# Designing a minibinder for a Coluteocarpeae F-box associated domain

The site on this F-box associated domain-containing protein from Coluteocarpeae posed a problem of mixed chemistry. Nonpolar side chains lay among acidic and basic loop residues, so a binder had to cover greasy surface while accommodating the charges around it. All structures and binding effects described here were computed, not measured.

Target sequence: MSLPTGRQSFMHRRGVSLKGNTYWFAQEKYPDRGPLYGLYDVADFLICFDFTRERFGPRFPLPFHSKIEDTVTLSRVGEEQLAVLFQPWDTLHMEIWVTTKIEPEVALWNKVFLSVAMKPLTDFQFGVTQGSFFIDQEMKVAVVLDKDKHVNSPTRNVAYIIGEDGYYREVDLGESTKELY

Starting binder, 68 residues: SEERKELRRRMRLMEVYLLQLLEDGDEEKAEEAIAAFMEELEEEGKEDEVAIVTDDEDVIVFFTEDAQ

This is the structural model for those sequences.
């Protein structure tokens, strides 16, 4: 499902369903001016569709302010909570926030993960379309699904296992086919 | 350096734009955007520093020195 027309907003991810509602991350920018001129401030927000009432709720904020260049991914924790992964393009420090309350019109958030060093992932930013992620709040370990970026071998799907203290592992999940330019 | 950081920013913006085009199924426009971007880099002497990899669902724009 896409947002209303007008090119002011776009969704990078499928919605996340929770308690009979579906939530999307969205950003709103000025009319599309082409690829390399999109360095604008954006409005960023969650939007919810309530399938029981068959209507959208109002836009409501995230616990951070993102830019178009940042990585933002929604996921679900159990049946009751949303989670959001935020990695600013410039610092690359990964944050994960989880809701303590989520309703069609309001979300309350706690930050449950912050990594300031993702060695050996220096200058590495997770892709815009990464699949999902999991968070173990007690162990402070995140598992992020993304593509590996080795140009000289088949591109592979990878699970990145990341701890707050620099713990890092990769797990190969299988090959994909890509065109190199 | 600030120059490398700004190039990385441009690369990310290109990645976002290409993903939007591919999600819309506009492969011809995506190919044109890639060509235009690489031409800009060539004019700056940076065409050997950046690579683009695509598949049906994903785009990666990255520094070639980081691909090892």
């Amino acid at each position: 499902m896409s947002l209303p027309t007008g090119r002011q907003s776009f969704m990078h991810r499928r919605g996340v369903s929770l308690k009979g509602n579906t939530y999307w991350f969205a950003q709103e920018k000025y009319p599309d001016r082409g690829p390399l001129y999109g360095l604008y401030d954006v409005a960023d927000f969650l939007i919810c569709f309530d399938f029981t009432r068959e209507r959208f709720g109002p836009r409501f904020p995230l616990p951070f302010h993102s830019k178009i260049e940042d990585t933002v991914t929604l996921s679900r924790v159990g049946e009751e909570q949303l989670a959001v992964l935020f990695q600013p393009w410039d610092t690359l420090h990964m944050e994960i926030w989880v809701t303590t309350k989520i309703e069609p019109e309001v979300a309350l958030w706690n930050k449950v993960f912050l990594s300031v060093a993702m060695k050996p992932l220096t200058d590495f930013q997770f892709g815009v379309t990464q699949g999902s992620f999991f968070i173990d709040q007690e162990m402070k370990v995140a598992v992020v699904l993304d593509k590996d970026k080795h140009v000289n071998s088949p591109t592979r799907n990878v699970a990145y296992i990341i701890g707050e203290d620099g713990y890092y592992r990769e797990v190969d999940l299988g090959e994909s086919t890509k065109e190199l330019y | 350096s600030e120059e490398r950081k700004e190039l990385r920013r441009r690369m990310r913006l290109m990645e976002v734009y290409l993903l939007q085009l591919l999600e819309d199924g506009d492969e011809e426009k995506a190919e044109e955007a890639i060509a235009a971007f690489m031409e800009e880099l060539e004019e700056e002497g940076k065409e050997d520093e950046v690579a683009i990899v695509t598949d049906d669902e994903d785009v990666i724009v990255f520094f070639t020195e980081d691909a090892q």

At the start, the binder's first helix ran past target Trp89, Glu69, Leu36 and Phe10, while its strands met target Lys149, Val151 and the C-terminal tail. Each variant was compared with its parent, the best design up to that point.

## Variant 1: Y17F/I60K

The Y17F/I60K variant's predicted engagement with the target faded. Binder Tyr17, in the first helix, had rested on target Pro35, whereas phenylalanine found no steady partner. In the second strand, Lys60 traded isoleucine's packing against target Lys149 for a salt bridge to target Asp146, and binder Asp55 lost its bridge to target Lys147. Neither mutation could be blamed individually, and the parent stayed.

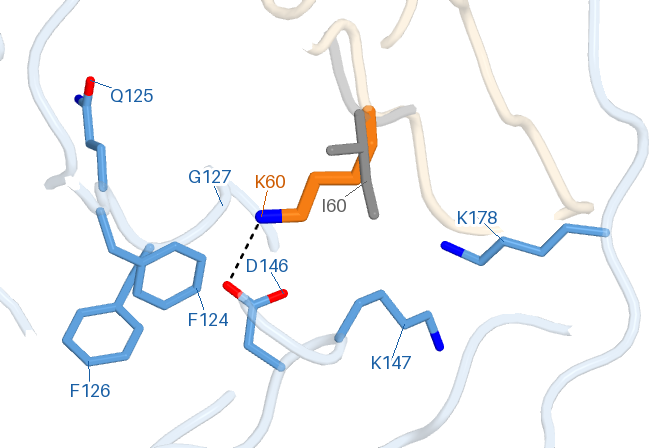
I60K near target Asp146 and Lys147, with the old side chain gray, the new one orange and target residues blue. Dashes in these pictures mark polar contacts in a single prediction; some don't hold up in repeat predictions, and the text doesn't count them.

## Variant 2: E23Q

When E23Q was modeled, the complex was essentially unaffected. Binder Glu23, in the first helix, had no steady target contact, and glutamine only grazed target Phe10, Met11 and Arg13. The charge apparently did little in this pose, and the mutation was dropped.

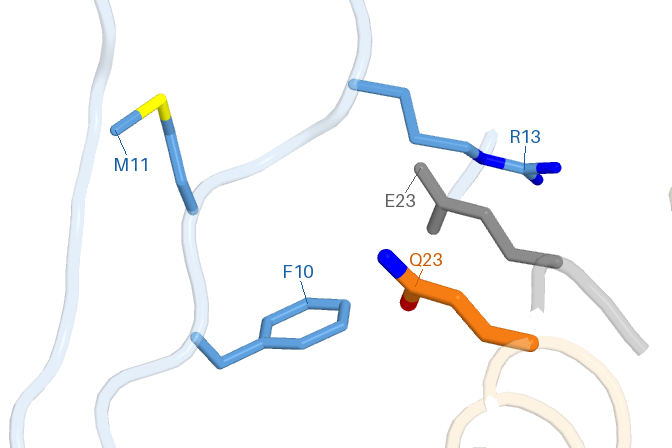
E23Q with target Phe10, Met11 and Arg13.

## Variant 3: D56E

Under D56E, predicted affinity hardly moved. Neither acid at this binder loop position held a steady target contact, so the extra methylene seemingly offered nothing. Packing changed elsewhere without net benefit, and Asp56 was retained.

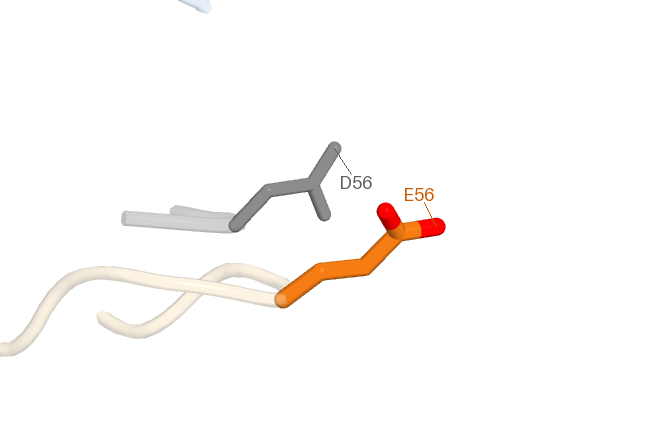
D56E, with no target residue near enough to draw.

## Variant 4: L13K

Modeled engagement of the target by the L13K variant intensified. Like leucine, lysine packed against target Glu69 from the first helix, but the pose shifted. Binder Tyr17 gained a hydrogen bond to the target Pro35 backbone and packing on target Leu36, while binder Arg12 bonded to target Gln125. Meanwhile, binder Lys5 left target Asp90, and binder Arg8 released the target Trp89 backbone.

A flexible cation plausibly suited this acidic neighborhood, although no new salt bridge appeared and the benefit may have come from reseating the helix. L13K became the parent.

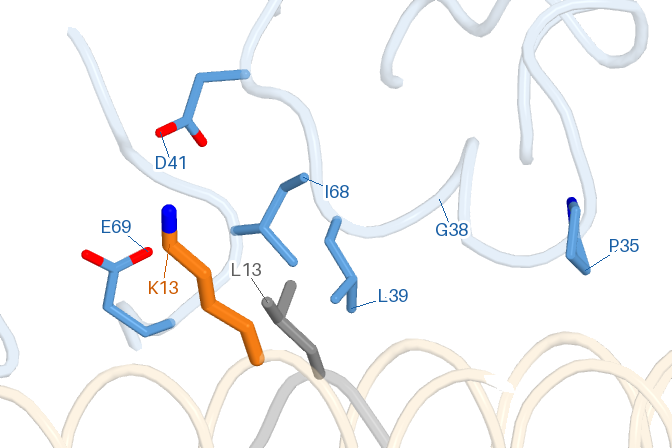
L13K among target Leu39, Asp41, Ile68 and Glu69.

## Variant 5: T54V

T54V greatly loosened the binder's predicted grip. Binder Thr54, in the first strand, had no steady target contact in this parent, and valine merely brushed target Tyr181. The pose moved, breaking the binder's Met14 contact with target Leu36 and its Tyr17 bond to target Pro35. Local contacts did not explain why removing a hydroxyl cost so much. Threonine stayed.

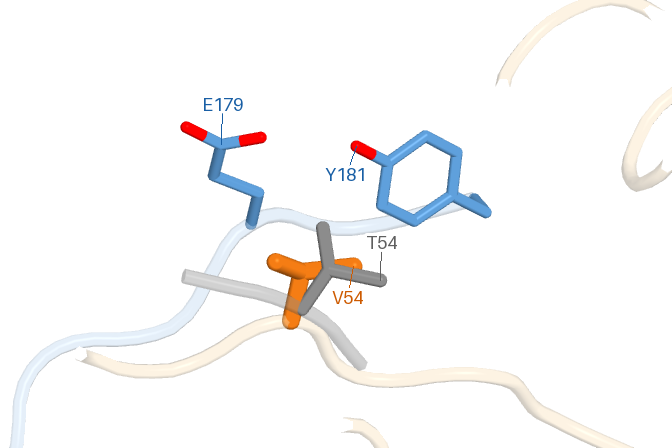
T54V near target Glu179 and Tyr181, with the old binder laid onto the new pose.

## Variant 6: E28D

The E28D variant's engagement likely remained steady. Neither side chain at this position in the binder's second helix made lasting target contact, consistent with tolerance for a shorter acid. The parent was kept.

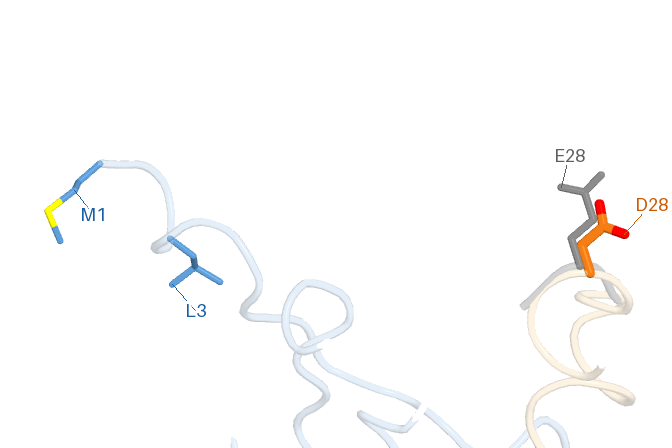
E28D with target Met1 and Leu3.

## Variant 7: E23Q

When E23Q was modeled on the L13K parent, the complex was strongly destabilized. Binder Glu23 now formed a salt bridge with target Arg13, which neutral glutamine could not preserve. It instead touched target Phe10 and bonded to the target Met11 backbone, and the shifted pose pulled binder Tyr17 off target Tyr37 and Gly38. The acid apparently mattered once the pose gave it a partner, so it was retained.

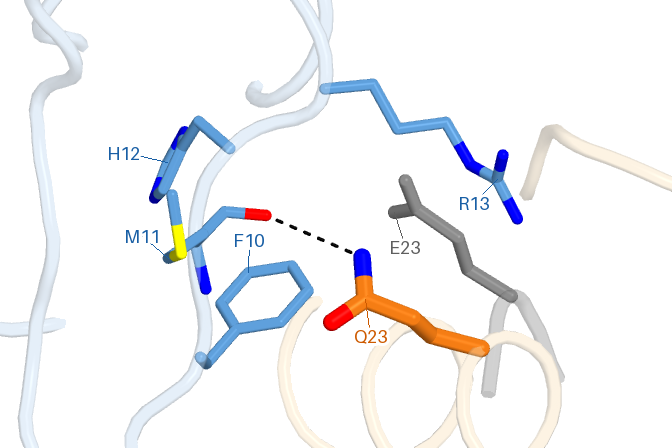
E23Q beside target Phe10, Met11, His12 and Arg13.

## Variant 8: K5E/F37W

Under K5E/F37W, computed affinity fell sharply. Binder Lys5, early in the first helix, had packed on target Trp89, which glutamate scarcely reached. In the second helix, binder Phe37 had grazed target Leu36, while tryptophan held no steady contact. The pose shifted, and binder Tyr17 lost its hold on target Pro35, Leu36 and Tyr37. Charge reversal near target Asp90, added bulk, or both could have been responsible. Neither mutation was kept.

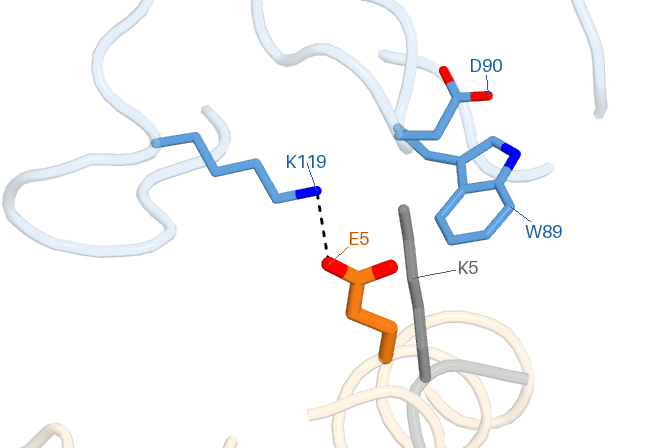
K5E near target Trp89 and Asp90.

## Variant 9: E28R/A33Y

Predicted engagement by the E28R/A33Y variant waned steeply. In the binder's second helix, position 28 remained without a steady partner. Tyr33, replacing an alanine that skimmed target Pro35 and Leu36, packed on target Gly34 and Pro35 and hydrogen-bonded to target Asp32 and the Gly34 backbone. However, binder Met14 lost target Leu36, and binder Tyr17 lost its backbone partner. The ring may have displaced better contacts, though its effect was not isolated. The parent stayed.

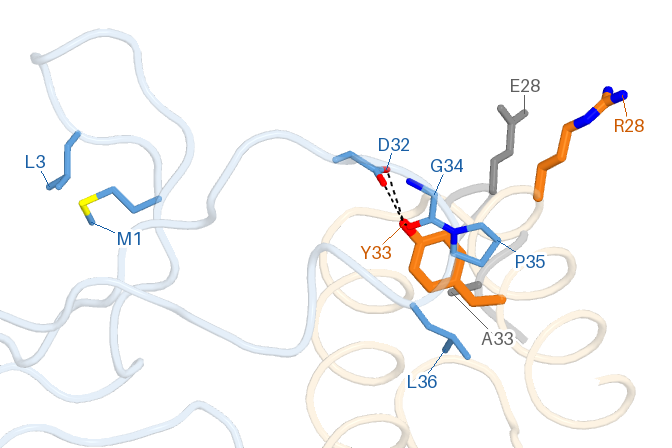
A33Y and E28R with target Met1, Leu3, Asp32, Gly34, Pro35 and Leu36.

## Variant 10: L19F

L19F left the modeled grip much looser. Binder Leu19, in the first helix, had lightly touched target Val128 and Thr129. Phenylalanine packed on Thr129, but the pose changed, and binder Met14 and Tyr17 both left target Leu36. The larger ring probably levered the helix out of place, and leucine was retained.

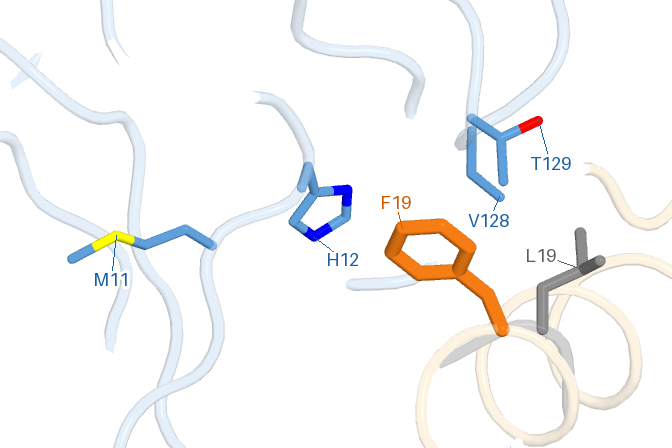
L19F beside target Val128 and Thr129.

## Variant 11: Y17F/F62Y

The Y17F/F62Y variant's engagement likely intensified. Binder Phe17 gave up tyrosine's contacts with target Pro35, including the hydrogen bond, but still lay against target Leu36, Tyr37, Gly38 and Leu39. In the second strand, binder Tyr62 packed on target Val151 as phenylalanine had.

The contacts did not reveal the source of the gain, and neither mutation was tested alone. Unlike in variant 1, Phe17 had a largely nonpolar patch to cover, suggesting that its value depended on the pose. Both mutations were carried forward.

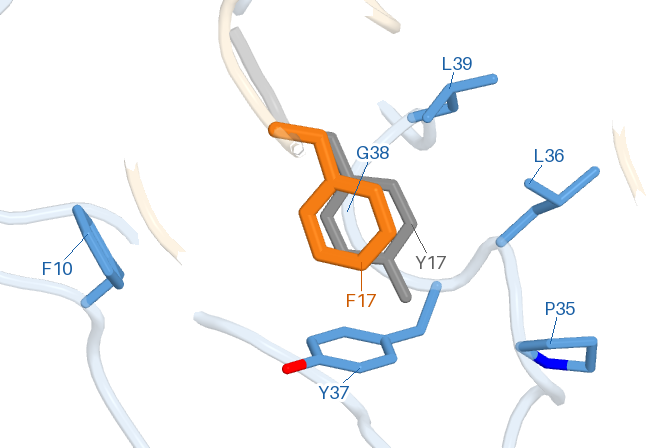
Y17F against target Pro35, Leu36, Tyr37, Gly38 and Leu39.

## Variant 12: F37N/V59L

When F37N/V59L was modeled, the complex became far less stable. Binder Phe37 had by now settled on target Leu39, whereas the small, polar asparagine touched target Leu36. In the second strand, binder Val59's backbone bond to target Lys149 gave way to leucine packing on target Tyr181. The pose shifted, stripping binder Phe17 from target Leu36, Tyr37 and Gly38. Either mutation might have caused this, and both were discarded.

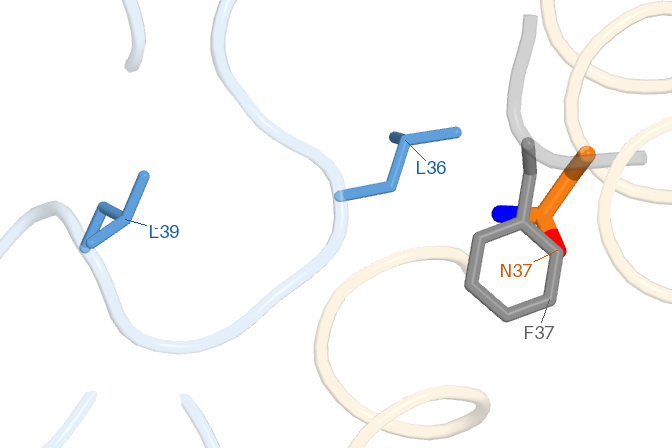
F37N with target Leu36 and Leu39.

## Variant 13: K13R

Under K13R, predicted affinity dropped steeply. Binder Lys13 had hydrogen-bonded to the target Leu39 backbone and packed on target Leu39, Ile68 and Glu69. Arginine kept only Glu69, adding a salt bridge, while the pose moved and binder Phe17 lost target Leu36 and Tyr37. Since lysine had also surpassed leucine, the position seemed to need a slender chain with an amine tip, beyond positive charge alone. Lysine stayed.

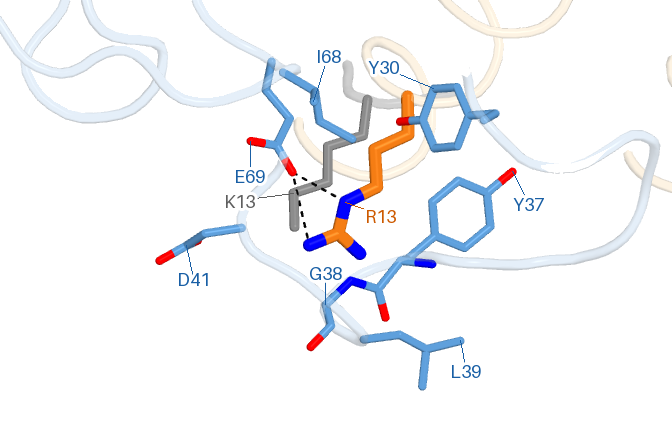
K13R among target Leu39, Asp41, Ile68 and Glu69.

## Variant 14: F37I

Computed engagement by the F37I variant weakened greatly. Isoleucine lost the packing of binder Phe37 on target Leu39 and found no steady replacement. In the altered pose, binder Phe17 slid from target Leu36, Tyr37 and Gly38 to Pro35. The shorter, branched side chain probably lacked the necessary reach, and the parent was kept.

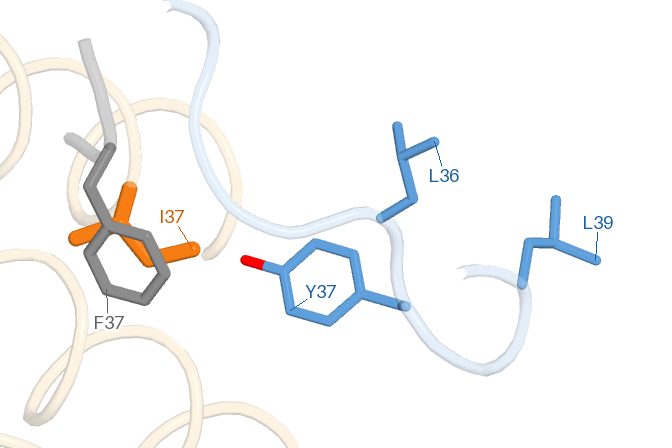
F37I near target Leu36, Tyr37 and Leu39.

## Variant 15: F37L

F37L also loosened the predicted grip severely. Binder Leu37 missed target Leu39 and only brushed target Leu36. As the pose shifted, binder Phe17 left target Tyr37 and Gly38, and binder Glu40 left target Leu36. Hydrophobicity alone appeared insufficient here, so phenylalanine remained.

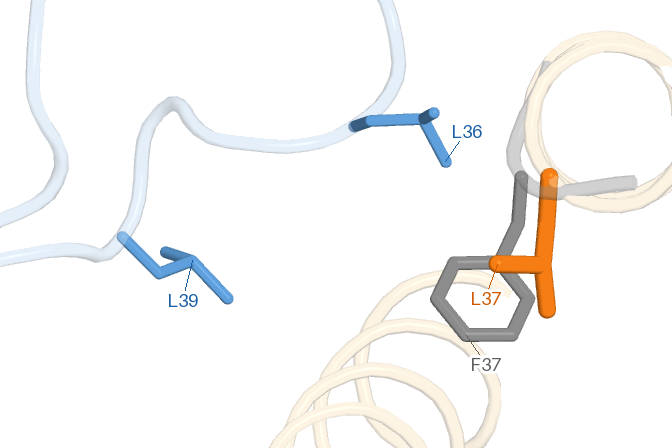
F37L near target Leu36 and Leu39.

## Variant 16: R9Y

The R9Y variant's engagement likely faded a great deal. Binder Arg9, in the first helix, had formed salt bridges with target Asp41 and Glu69, despite lying near the positive target Lys67. Tyrosine still packed on target Glu69 and Trp89 and hydrogen-bonded to Glu69, but offered no charge. Binder Arg12 also lost its bond to the target Phe126 backbone. Pairing with the acids apparently outweighed any repulsion, and arginine stayed.

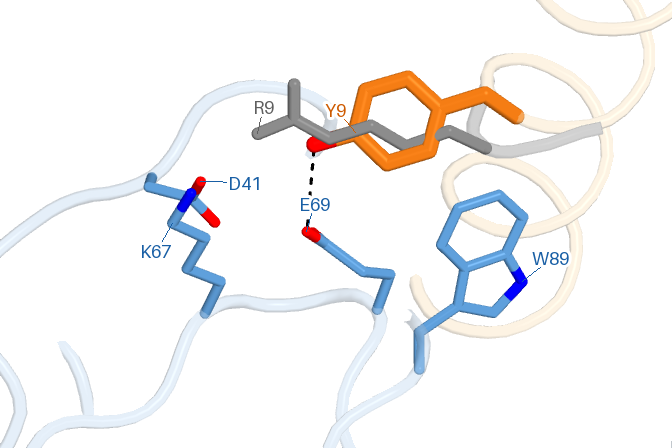
R9Y among target Asp41, Lys67, Glu69 and Trp89.

## Variant 17: D58S

When D58S was modeled, the complex was about as stable as before. Serine in this binder loop kept the packing on target Lys149 but lost aspartate's salt bridges to target Lys147 and Lys149. Binder Val59 also lost its backbone bond. The contacts left this tolerance unexplained, though salt bridges exposed to water often contribute little. The parent was retained.

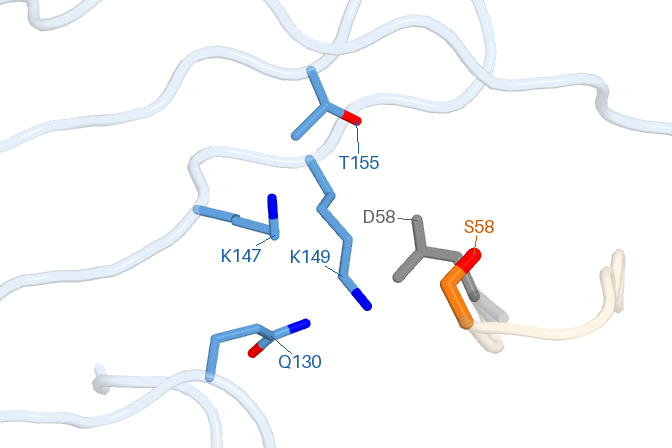
D58S near target Lys147 and Lys149.

## The best design

The best design was variant 11, carrying L13K/Y17F/F62Y. It was predicted to bind far better than the starting design, with a confidently modeled interface.

Final sequence: SEERKELRRRMRKMEVFLLQLLEDGDEEKAEEAIAAFMEELEEEGKEDEVAIVTDDEDVIVYFTEDAQ

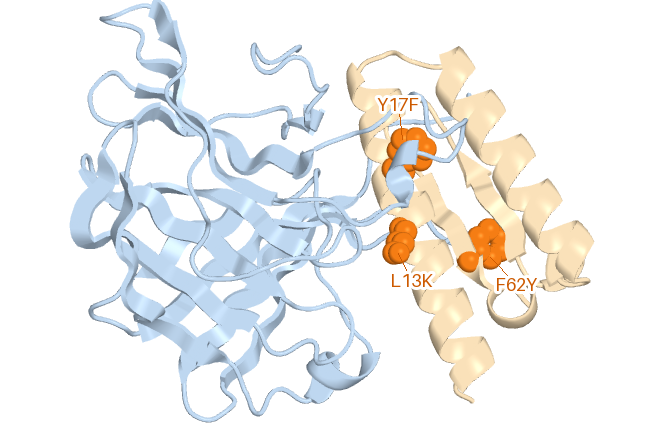
The final complex, with the target pale blue, the binder pale orange and side chains differing from the start as orange spheres.

## What the predictions favored

The predictions favored a binder seated on the target stretch from Leu36 to Leu39, with an aromatic ring at binder position 17, phenylalanine at 37 and lysine at 13 reaching the target Leu39 backbone. They also favored binder Arg9 between target Asp41 and Glu69, and binder Glu23 near target Arg13. Binder Arg12 and the second strand, including Tyr62 on target Val151, supplied further contacts whose individual worth was not established.

The models disfavored arginine at binder position 13, aliphatic replacements at 37, phenylalanine at 19 and valine at 54. They tolerated a shorter acid at 28 and loss of the charge at 58. Above all, they weighed against new contacts, even salt bridges, that came at the price of pulling binder residue 17 off its nonpolar patch.